The target is a bacterial ThuA-like domain-containing protein.

Target sequence: MRGPARLSSIVLFALALALGASQDETGAAARRLRVLVFTKTTGFRHDSIPDGIALVQSLGAANGFRVDASEDAAVFTPQGLKAYRAVIFLNTTGEVLNAAQKAAFRTYIRQGGGWVGVHSAADTEHAWPFYGQLLGRGAWFVSHPAIQTATLLREDAAHPSTRHYPASFSFTDEWYNFKADPRDAVDVLLAIDESSYSPGSDAMGDHPIAWCHPIGLGRAWYTTLGHRSETYADPAFAQHLLGGILWAAGRS

Starting nanobody, numbered sequentially along the chain: EVQLAESGGGLVEPGGSLRLSCAASGRDISNLITGWGRQAPGKQRELVATILKGGGPLYVDSVKGRFTISRDNAKNTVYLQMNSLKPEDTAVYYCNAYVPSGPSTVDESWGQGTQVTVSS

Backbone model:
């Protein structure tokens, strides 16, 4: 026998062989990225969830990362989460994790795991203070008007999730108003021009709608886009989401 | 479930063009993300072009500007127009589709493939 070739070595060896079979042309190939799309809801369930899953799967196939999708929170254990470089809360709502699962996820993020929140991920875990930090300054969903076309303002021209957008552009989706303005705690990527639509009584004035920030050793990226099935059909949104995933996973 | 049947492959000189077709049956593909992948000898399959549900295309950098993906909903068919072909494009080309099968389940389906060979 020999050293601890054992437990993890066989698994690592198998993974290395699988990666090696297709990657030798670059010399120093990066490890294959895995991400989890988590779609559990205990509140409103968006009809667009299957469209979001399909988009992320197609992005993975085109960009060399594996995608698992689940609405079963049982994967939120230390062992289950270590398989993933990022976890995507895609249109989650409500309380979706129990106490042990929350503890595992907090540790995962603080130790370098990535989080991507899409749309109603901001309407998730309202009672969990760590989630407020993860989202950014407790900027939970408060309200939204009816679906409207609005002018979006790109605030970061270098970030991989937004560098393909022009400085301003029109988009149609469900525009969340947030409990707090996260600007001073996060890097704002997109904001929305409240004079271009009717935000309702919870208008914010300064209104970020996509942002990112480090948290512990991890990275958190949020976008409010993603209510409509049509959003997942837009190529510029596909590039936005891809850039967010890769950034959150530490690949950019 | 969806069945996908590719056609239109063949032998072509560098700089030439081919148009691949993927006839779908069993499902209406107008509401699905569909695409074209390719597998060169000794390599893993890579997706090179995607057509999103609304018809918008995405391409990987190696084919952008040379390949065009399109869909004819009336014929339930996805096309790949390949121009300015290079020897590096030699591969078996597969079409695929992402098919919802449950509230959080989307299945990936692939066809049997069509050979494209670019050589003088």
């Amino acid at each position: 026998m020999r050293g601890p070739a054992r437990l993890s070595s066989i698994v690592l060896f198998a993974l290395a062989l699988a990666l090696g079979a297709s990657q030798d042309e670059t010399g120093a190939a990066a490890r294959r990225l895995r991400v989890l799309v988590f779609t559990k809801t205990t509140g409103f369930r968006h009809d667009s969830i299957p469209d979001g899953i399909a988009l992320v799967q197609s992005l993975g196939a085109a960009n060399g990362f594996r995608v698992d999708a689940s609405e079963d929170a049982a994967v939120f254990t230390p062992q289950g989460l270590k398989a993933y470089r990022a976890v995507i809360f895609l249109n989650t709502t409500g309380e979706v994790l129990n106490a042990a699962q929350k503890a595992a996820f907090r540790t995962y993020i603080r130790q370098g795991g990535g989080w991507v929140g899409v749309h109603s991920a901001a309407d998730t875990e309202h009672a969990w203070p760590f989630y407020g930090q993860l989202l950014g300054r407790g900027a939970w969903f408060v309200s939204h008007p009816a679906i409207q076309t609005a002018t979006l303002l790109r605030e970061d021209a270098a970030h991989p999730s937004t560098r393909h957008y022009p400085a301003s552009f029109s988009f149609t989706d469900e525009w969340y108003n947030f409990k707090a303005d996260p600007r001073d705690a996060v890097d704002v990527l997109l904001a929305i021009d409240e004079s271009s639509y009717s935000p309702g009584s919870d208008a914010m004035g300064d209104h970020p709608i996509a942002w990112c920030h480090p948290i512990g050793l991890g990275r958190a990226w949020y976008t409010t886009l993603g209510h409509r099935s049509e959003t997942y059909a837009d190529p510029a949104f596909a590039q936005h989401l891809l850039g967010g995933i890769l950034w959150a996973a530490g690949r950019s | 479930e969806v069945q996908l049947a590719e056609s239109g492959g063949g032998l072509v000189e560098p700089g030439g063009s081919l148009r691949l077709s993927c006839a779908a049956s069993g499902r209406d593909i107008s509401n699905l993300i569909t695409g074209w992948g390719r597998q060169a000898p000794g390599k893993q399959r890579e997706l090179v072009a995607t057509i999103l549900k609304g018809g918008g295309p995405l391409y990987v950098d190696s084919v952008k500007g040379r390949f065009t993906i399109s869909r004819d909903n009336a014929k339930n068919t996805v096309y790949l127009q390949m121009n300015s072909l290079k020897p590096e494009d030699t591969a078996v080309y597969y079409c695929n589709a992402y098919v919802p099968s449950g509230p959080s389940t989307v299945d990936e389906s692939w066809g049997q493939g069509t050979q494209v060979t670019v050589s003088s």

All structures and binding outcomes here are computed predictions, and none has been tested by experiment.

Does Tyr98Leu do anything to predicted binding? Yes, it weakens it greatly. In the starting design, CDR3 residue Tyr98 rests against Ala54, Gln57 and Ser58 on a target helix. With leucine, the nanobody has no reliable modelled position on the target. A branched side chain probably cannot cover these residues as a flat ring does.

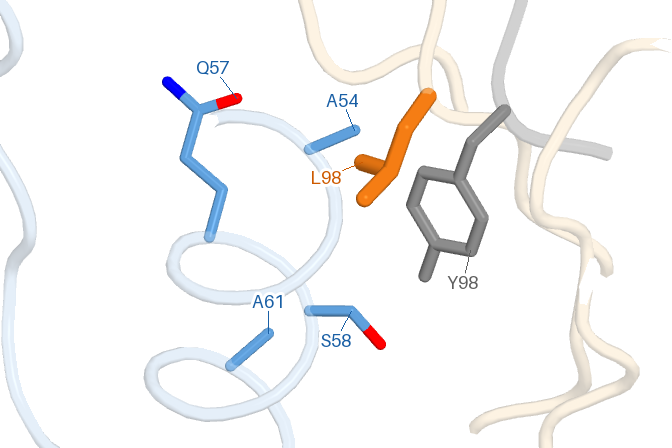
Tyr98Leu beside target Ala54, Gln57, Ser58 and Ala61, with the old side chain gray, the new one orange and target residues blue. Only one of the repeated predictions is pictured each time, with dashes for its possible hydrogen bonds; a bond that most other predictions lack is treated as absent in the text.

Gain, loss or no change from Gly54Glu? A large predicted loss. Gly54 in CDR2 only grazes target Ala233, and glutamate does no more. The nanobody shifts, and its Leu58 loses contact with target Ala238. A long, charged side chain may be hard to accommodate here, so the starting design remains the current lead.

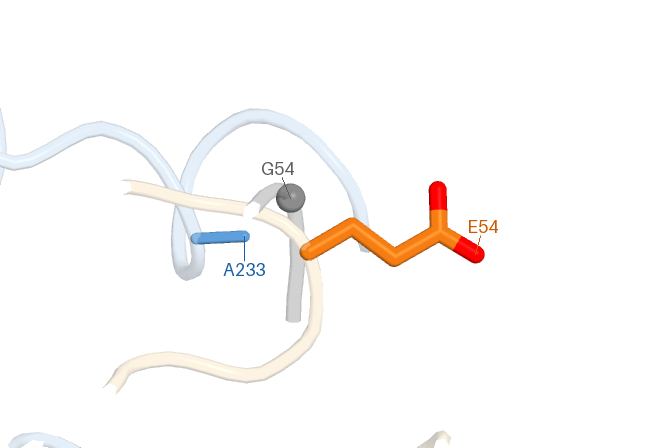
Gly54Glu next to target Ala233.

What is the expected effect of Pro100Gly on binding? Strongly negative. Pro100 in CDR3 lies against target Pro50, and the glycine variant finds no convincing placement. Glycine removes a nonpolar ring and frees the backbone, so lost packing and a looser loop could both contribute.

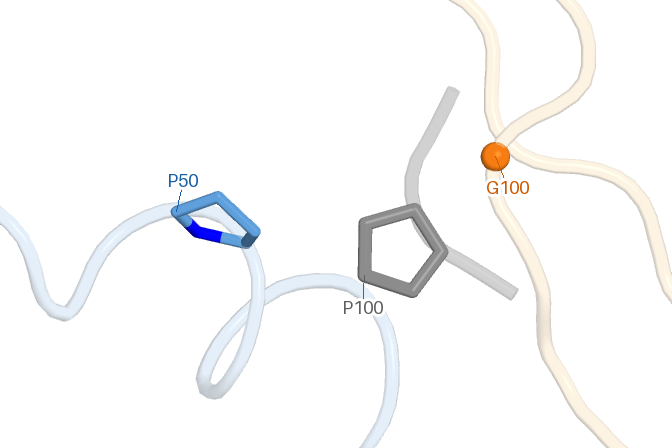
Pro100Gly near target Pro50, superposed on the earlier pose.

Does Ile33Thr + Leu52Arg alter predicted binding? Yes, it weakens it severely. Ile33 in CDR1 sits against target Ala54 and Leu55, while Leu52 in CDR2 covers target Ala233, Asp234 and Pro235. After this step, the binding arrangement is uncertain. Both mutations bring polar groups to largely nonpolar contacts, a plausible cost, but their effects cannot be separated.

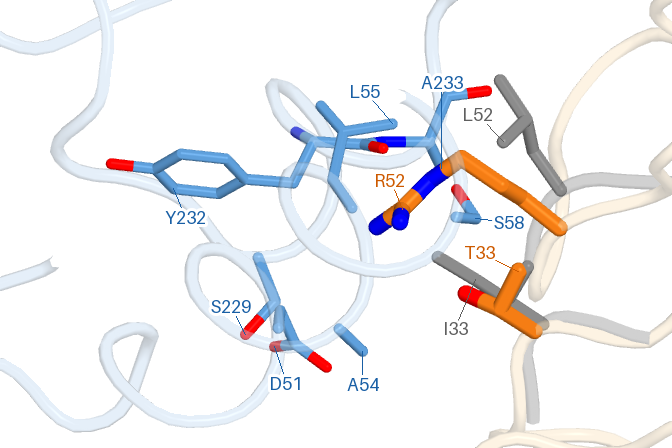
Ile33Thr + Leu52Arg superposed on the earlier pose, with target residues including Asp51, Ala54, Leu55 and Ala233.

Is Leu58Tyr a gain, a loss or no change? A heavy loss, by prediction. The nanobody's Leu58, in CDR2, nestles against target Pro235 and Ala238, whereas tyrosine leaves the complex without a dependable pose. Its longer, stiffer side chain may not fit the space that leucine occupies.

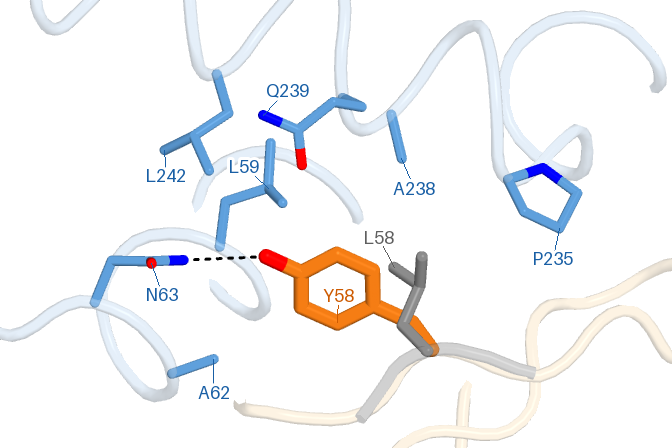
Leu58Tyr among target residues including Ala62, Pro235, Ala238 and Leu242.

What is the predicted effect of Leu32Tyr? Positive. Neither leucine nor tyrosine at this CDR1 position keeps steady contact with the target, although the nanobody settles into a different pose. Direct contacts do not explain the gain, which might come from a change in loop shape. The Tyr32 variant becomes the current lead.

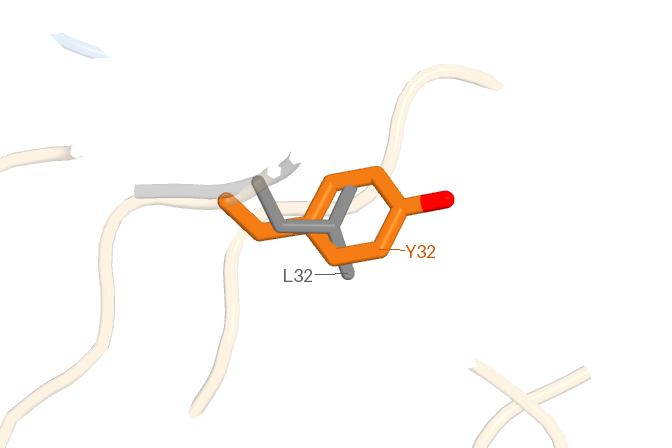
Leu32Tyr, with no target residue close enough to be drawn.

Does Gly56Ser + Ser104Pro make a difference to modelled binding? Yes, it is much weaker. In the current lead, CDR2 residue Gly56 just brushes target Pro235. Ser104 in CDR3 hydrogen-bonds to target Thr39 and Arg45 and leans on Glu71. The double mutant has no trustworthy placement. Proline removes a hydroxyl and restricts the backbone, while replacing glycine may strain CDR2, and either could be responsible.

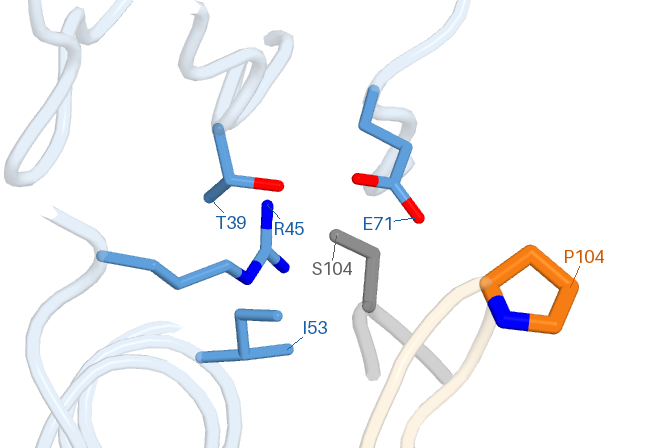
Ser104Pro superposed on the earlier pose, near target Thr39, Arg45, Ile53 and Glu71.

Gain, loss or no change from Tyr98Glu? The prediction is a steep loss. The ring that lay over target Ala54, Gln57 and Ser58 is gone, and no reliable pose emerges. Glutamate offers less packing surface, and these uncharged target residues probably do little to offset the cost of burying its charge.

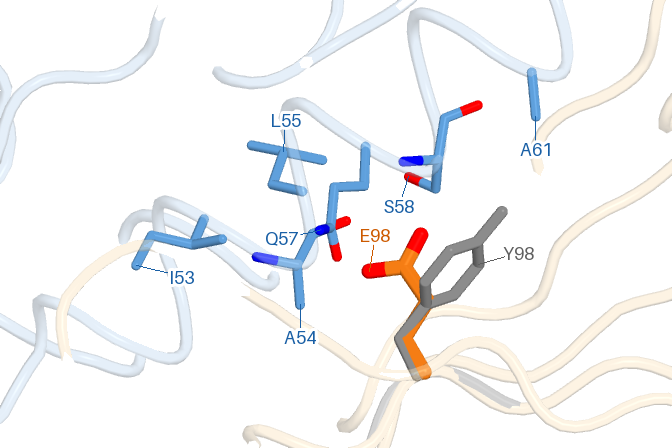
Tyr98Glu superposed on the earlier pose, beside target residues including Ala54, Gln57 and Ser58.

What effect is Thr50Ser + Pro103Tyr expected to have? A very negative one. Thr50 in CDR2 makes only glancing contact with target Ser58, and the backbone of CDR3 residue Pro103 hydrogen-bonds to target Arg45. With both replaced, the nanobody cannot be placed with confidence. Trading proline for a bulky, less constrained residue may reshape CDR3, though the serine could also contribute.

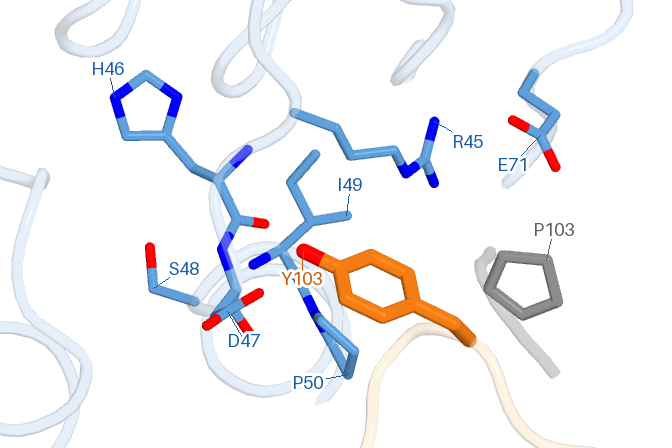
Pro103Tyr superposed on the earlier pose, near target residues including Arg45, His46 and Pro50.

Does Gly54Ser + Tyr98Phe do anything to predicted binding? Yes, it strengthens it. Where Gly54 scarcely reached target Ala233, Ser54 packs against it and hydrogen-bonds to its backbone. Phe98 keeps tyrosine's contacts with target Ala54, Gln57 and Ser58, which suggests that this packing needs only the ring. The new hydrogen bond is an appealing explanation, but this step cannot divide the credit. Both mutations join Tyr32 in the current lead.

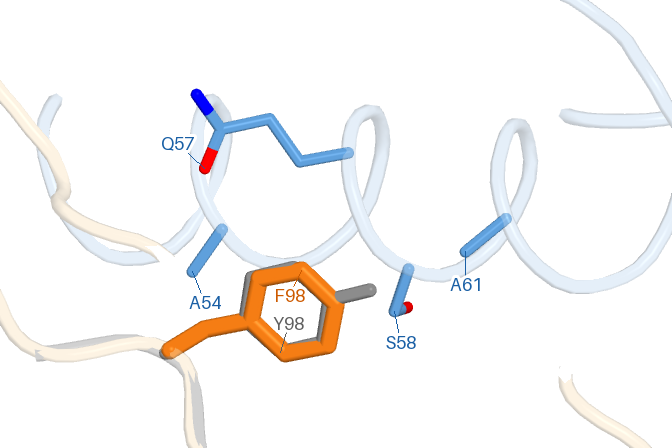
Tyr98Phe beside target Ala54, Gln57, Ser58 and Ala61, with the old binder superposed on the new pose.

Does Ser104Ile bring a gain, a loss or no change? A large computed loss. In the current lead, Ser104 touches and hydrogen-bonds to target Glu71. Isoleucine loses that bond but packs against target Ile53, Ser70 and Glu71. The pose shifts, and the nanobody gives up Leu47's contact with target Ser58, Pro100's with target Pro50, and Pro103's backbone hydrogen bond to target Arg45. The extra bulk seems to win local packing at the expense of the wider fit.

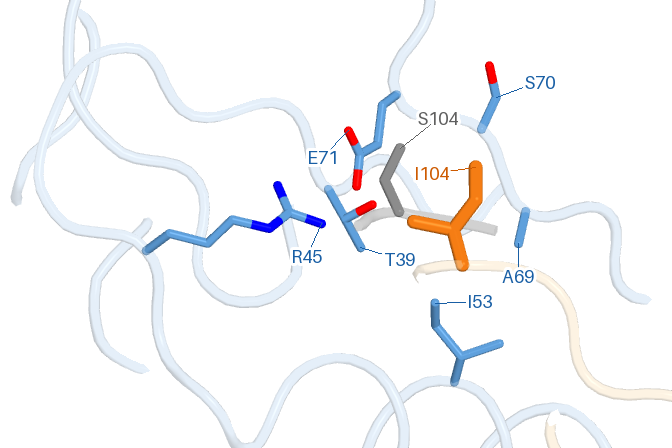
Ser104Ile among target Thr39, Arg45, Ile53, Ala69, Ser70 and Glu71.

What is the expected effect of Ser104Ala? Neutral. Alanine still rests against target Glu71 but cannot make serine's side-chain hydrogen bond. That bond therefore appears dispensable, and the trouble with isoleucine is more likely its size. With nothing clearly gained, the current lead keeps Ser104.

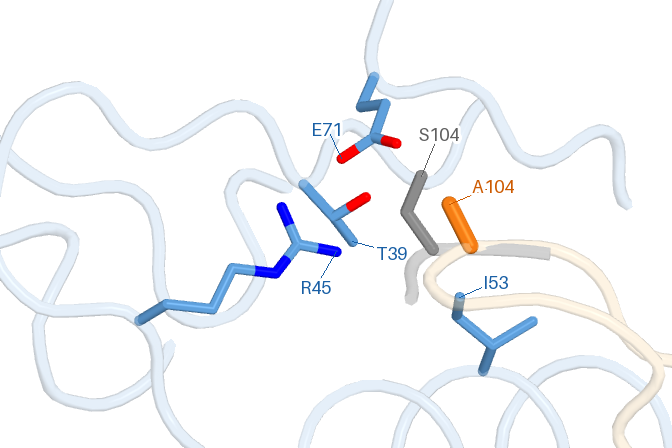
Ser104Ala near target Thr39, Arg45, Ile53 and Glu71.

Does Phe98His change predicted binding at all? Yes, it weakens it sharply. Phenylalanine covers target Ala54, Gln57 and Ser58, while the histidine variant has no dependable pose. Histidine's ring is smaller and more polar, so aromatic character alone is apparently not enough.

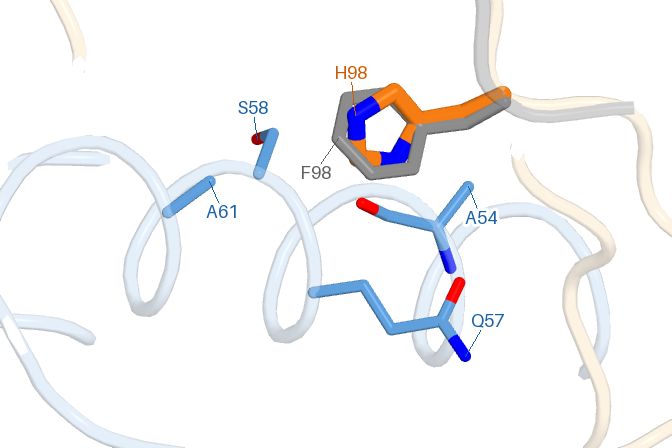
Phe98His superposed on the earlier pose, beside target Ala54, Gln57, Ser58 and Ala61.

Gain, loss or no change from Phe98Val? A large loss is predicted. Without the ring against target Ala54, Gln57 and Ser58, the nanobody's placement again becomes uncertain. Valine is nonpolar but probably too short to span this stretch of helix, in keeping with the leucine result.

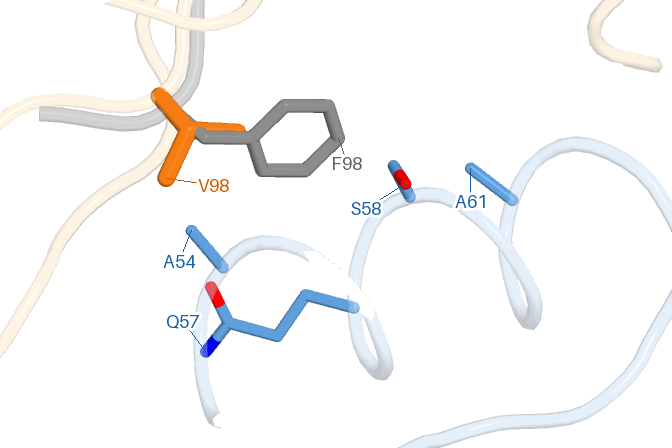
Phe98Val superposed on the earlier pose, facing target Ala54, Gln57, Ser58 and Ala61.

What is the modelled effect of Ser54Gly + Phe98Leu? Strongly negative. This step removes both the serine that hydrogen-bonds to target Ala233 and the ring that covers target Ala54, Gln57 and Ser58, leaving no convincing pose. Leucine at nanobody position 98 was already very costly alone in the starting design, so it may account for much of the drop.

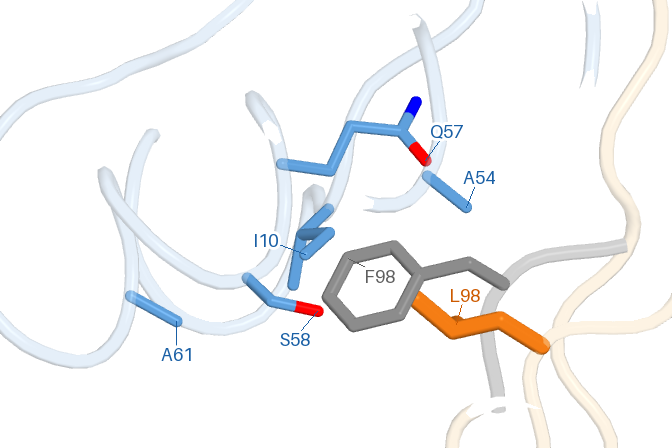
Phe98Leu with target Ile10, Ala54, Gln57, Ser58 and Ala61.

Does Phe98Tyr + Pro100Ser affect predicted binding? Yes, it weakens it greatly. The current lead sets Phe98 against the target helix and Pro100 against target Pro50, but this variant cannot be positioned reliably. Tyr98 packed well in earlier leads, and glycine at nanobody position 100 was damaging alone. Losing the proline is thus the likelier cause, although this step does not isolate it.

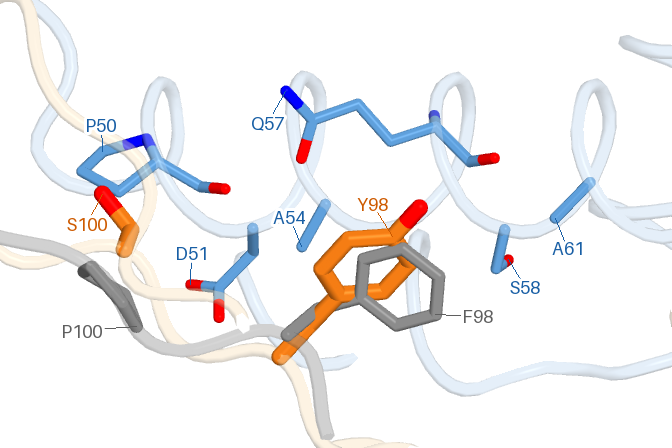
Phe98Tyr + Pro100Ser superposed on the earlier pose, near target residues including Pro50, Ala54, Gln57 and Ser58.

Gain, loss or no change from Asn31Thr + Ser54Gly? A predicted loss, though a more moderate one. Position 31 in CDR1 has no lasting target contact as either asparagine or threonine. Glycine gives up Ser54's hydrogen bond and packing with target Ala233, retaining only a faint touch, and the pose shifts. This supports a useful role for Ser54, but an indirect effect of Thr31 cannot be excluded. The current lead is unchanged.

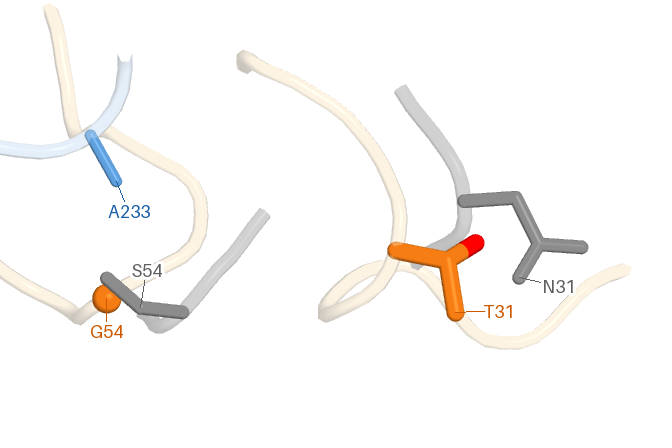
Asn31Thr + Ser54Gly, with target Ala233.

The best design overall carries Leu32Tyr + Gly54Ser + Tyr98Phe. It is predicted to bind far better than the starting nanobody, and its interface is modelled with confidence.

Final sequence: EVQLAESGGGLVEPGGSLRLSCAASGRDISNYITGWGRQAPGKQRELVATILKSGGPLYVDSVKGRFTISRDNAKNTVYLQMNSLKPEDTAVYYCNAFVPSGPSTVDESWGQGTQVTVSS

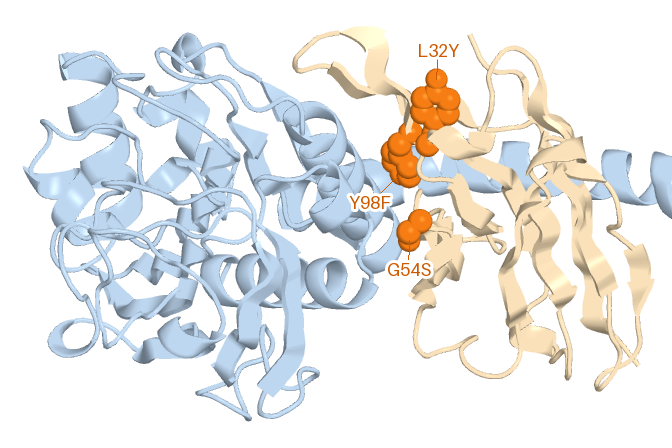
The final complex, with the target pale blue, the binder pale orange and the side chains that differ from the start as orange spheres.

The predictions favor a binder that covers the target surface from Pro50 to Ala62 with well-fitted nonpolar side chains. Nanobody position 98 needs a six-membered aromatic ring, phenylalanine or tyrosine, over target Ala54, Gln57 and Ser58. Proline is preferred at position 100, against target Pro50. The nanobody's Ile33, Val106 and framework residues Leu47 and Val60 complete this packing, and its Lys53 forms a salt bridge with target Asp51, though none of these was tested alone.

At the second patch, from target Ala233 to Ala238, the favored designs keep the nanobody's Leu52 and Leu58 and use a small serine at position 54 to reach the backbone of target Ala233. In CDR3, they retain Pro103, whose backbone bonds to target Arg45, and a small residue at position 104, serine or alanine, beside target Glu71. Tyr32 in CDR1 is also favored, despite having no steady target contact.

The predictions argue against aliphatic, acidic or histidine side chains at nanobody position 98, glutamate at 54, tyrosine at 58, isoleucine at 104 and the loss of Pro100. Added bulk deserves caution even when it makes new contacts, because it can cost others across the interface.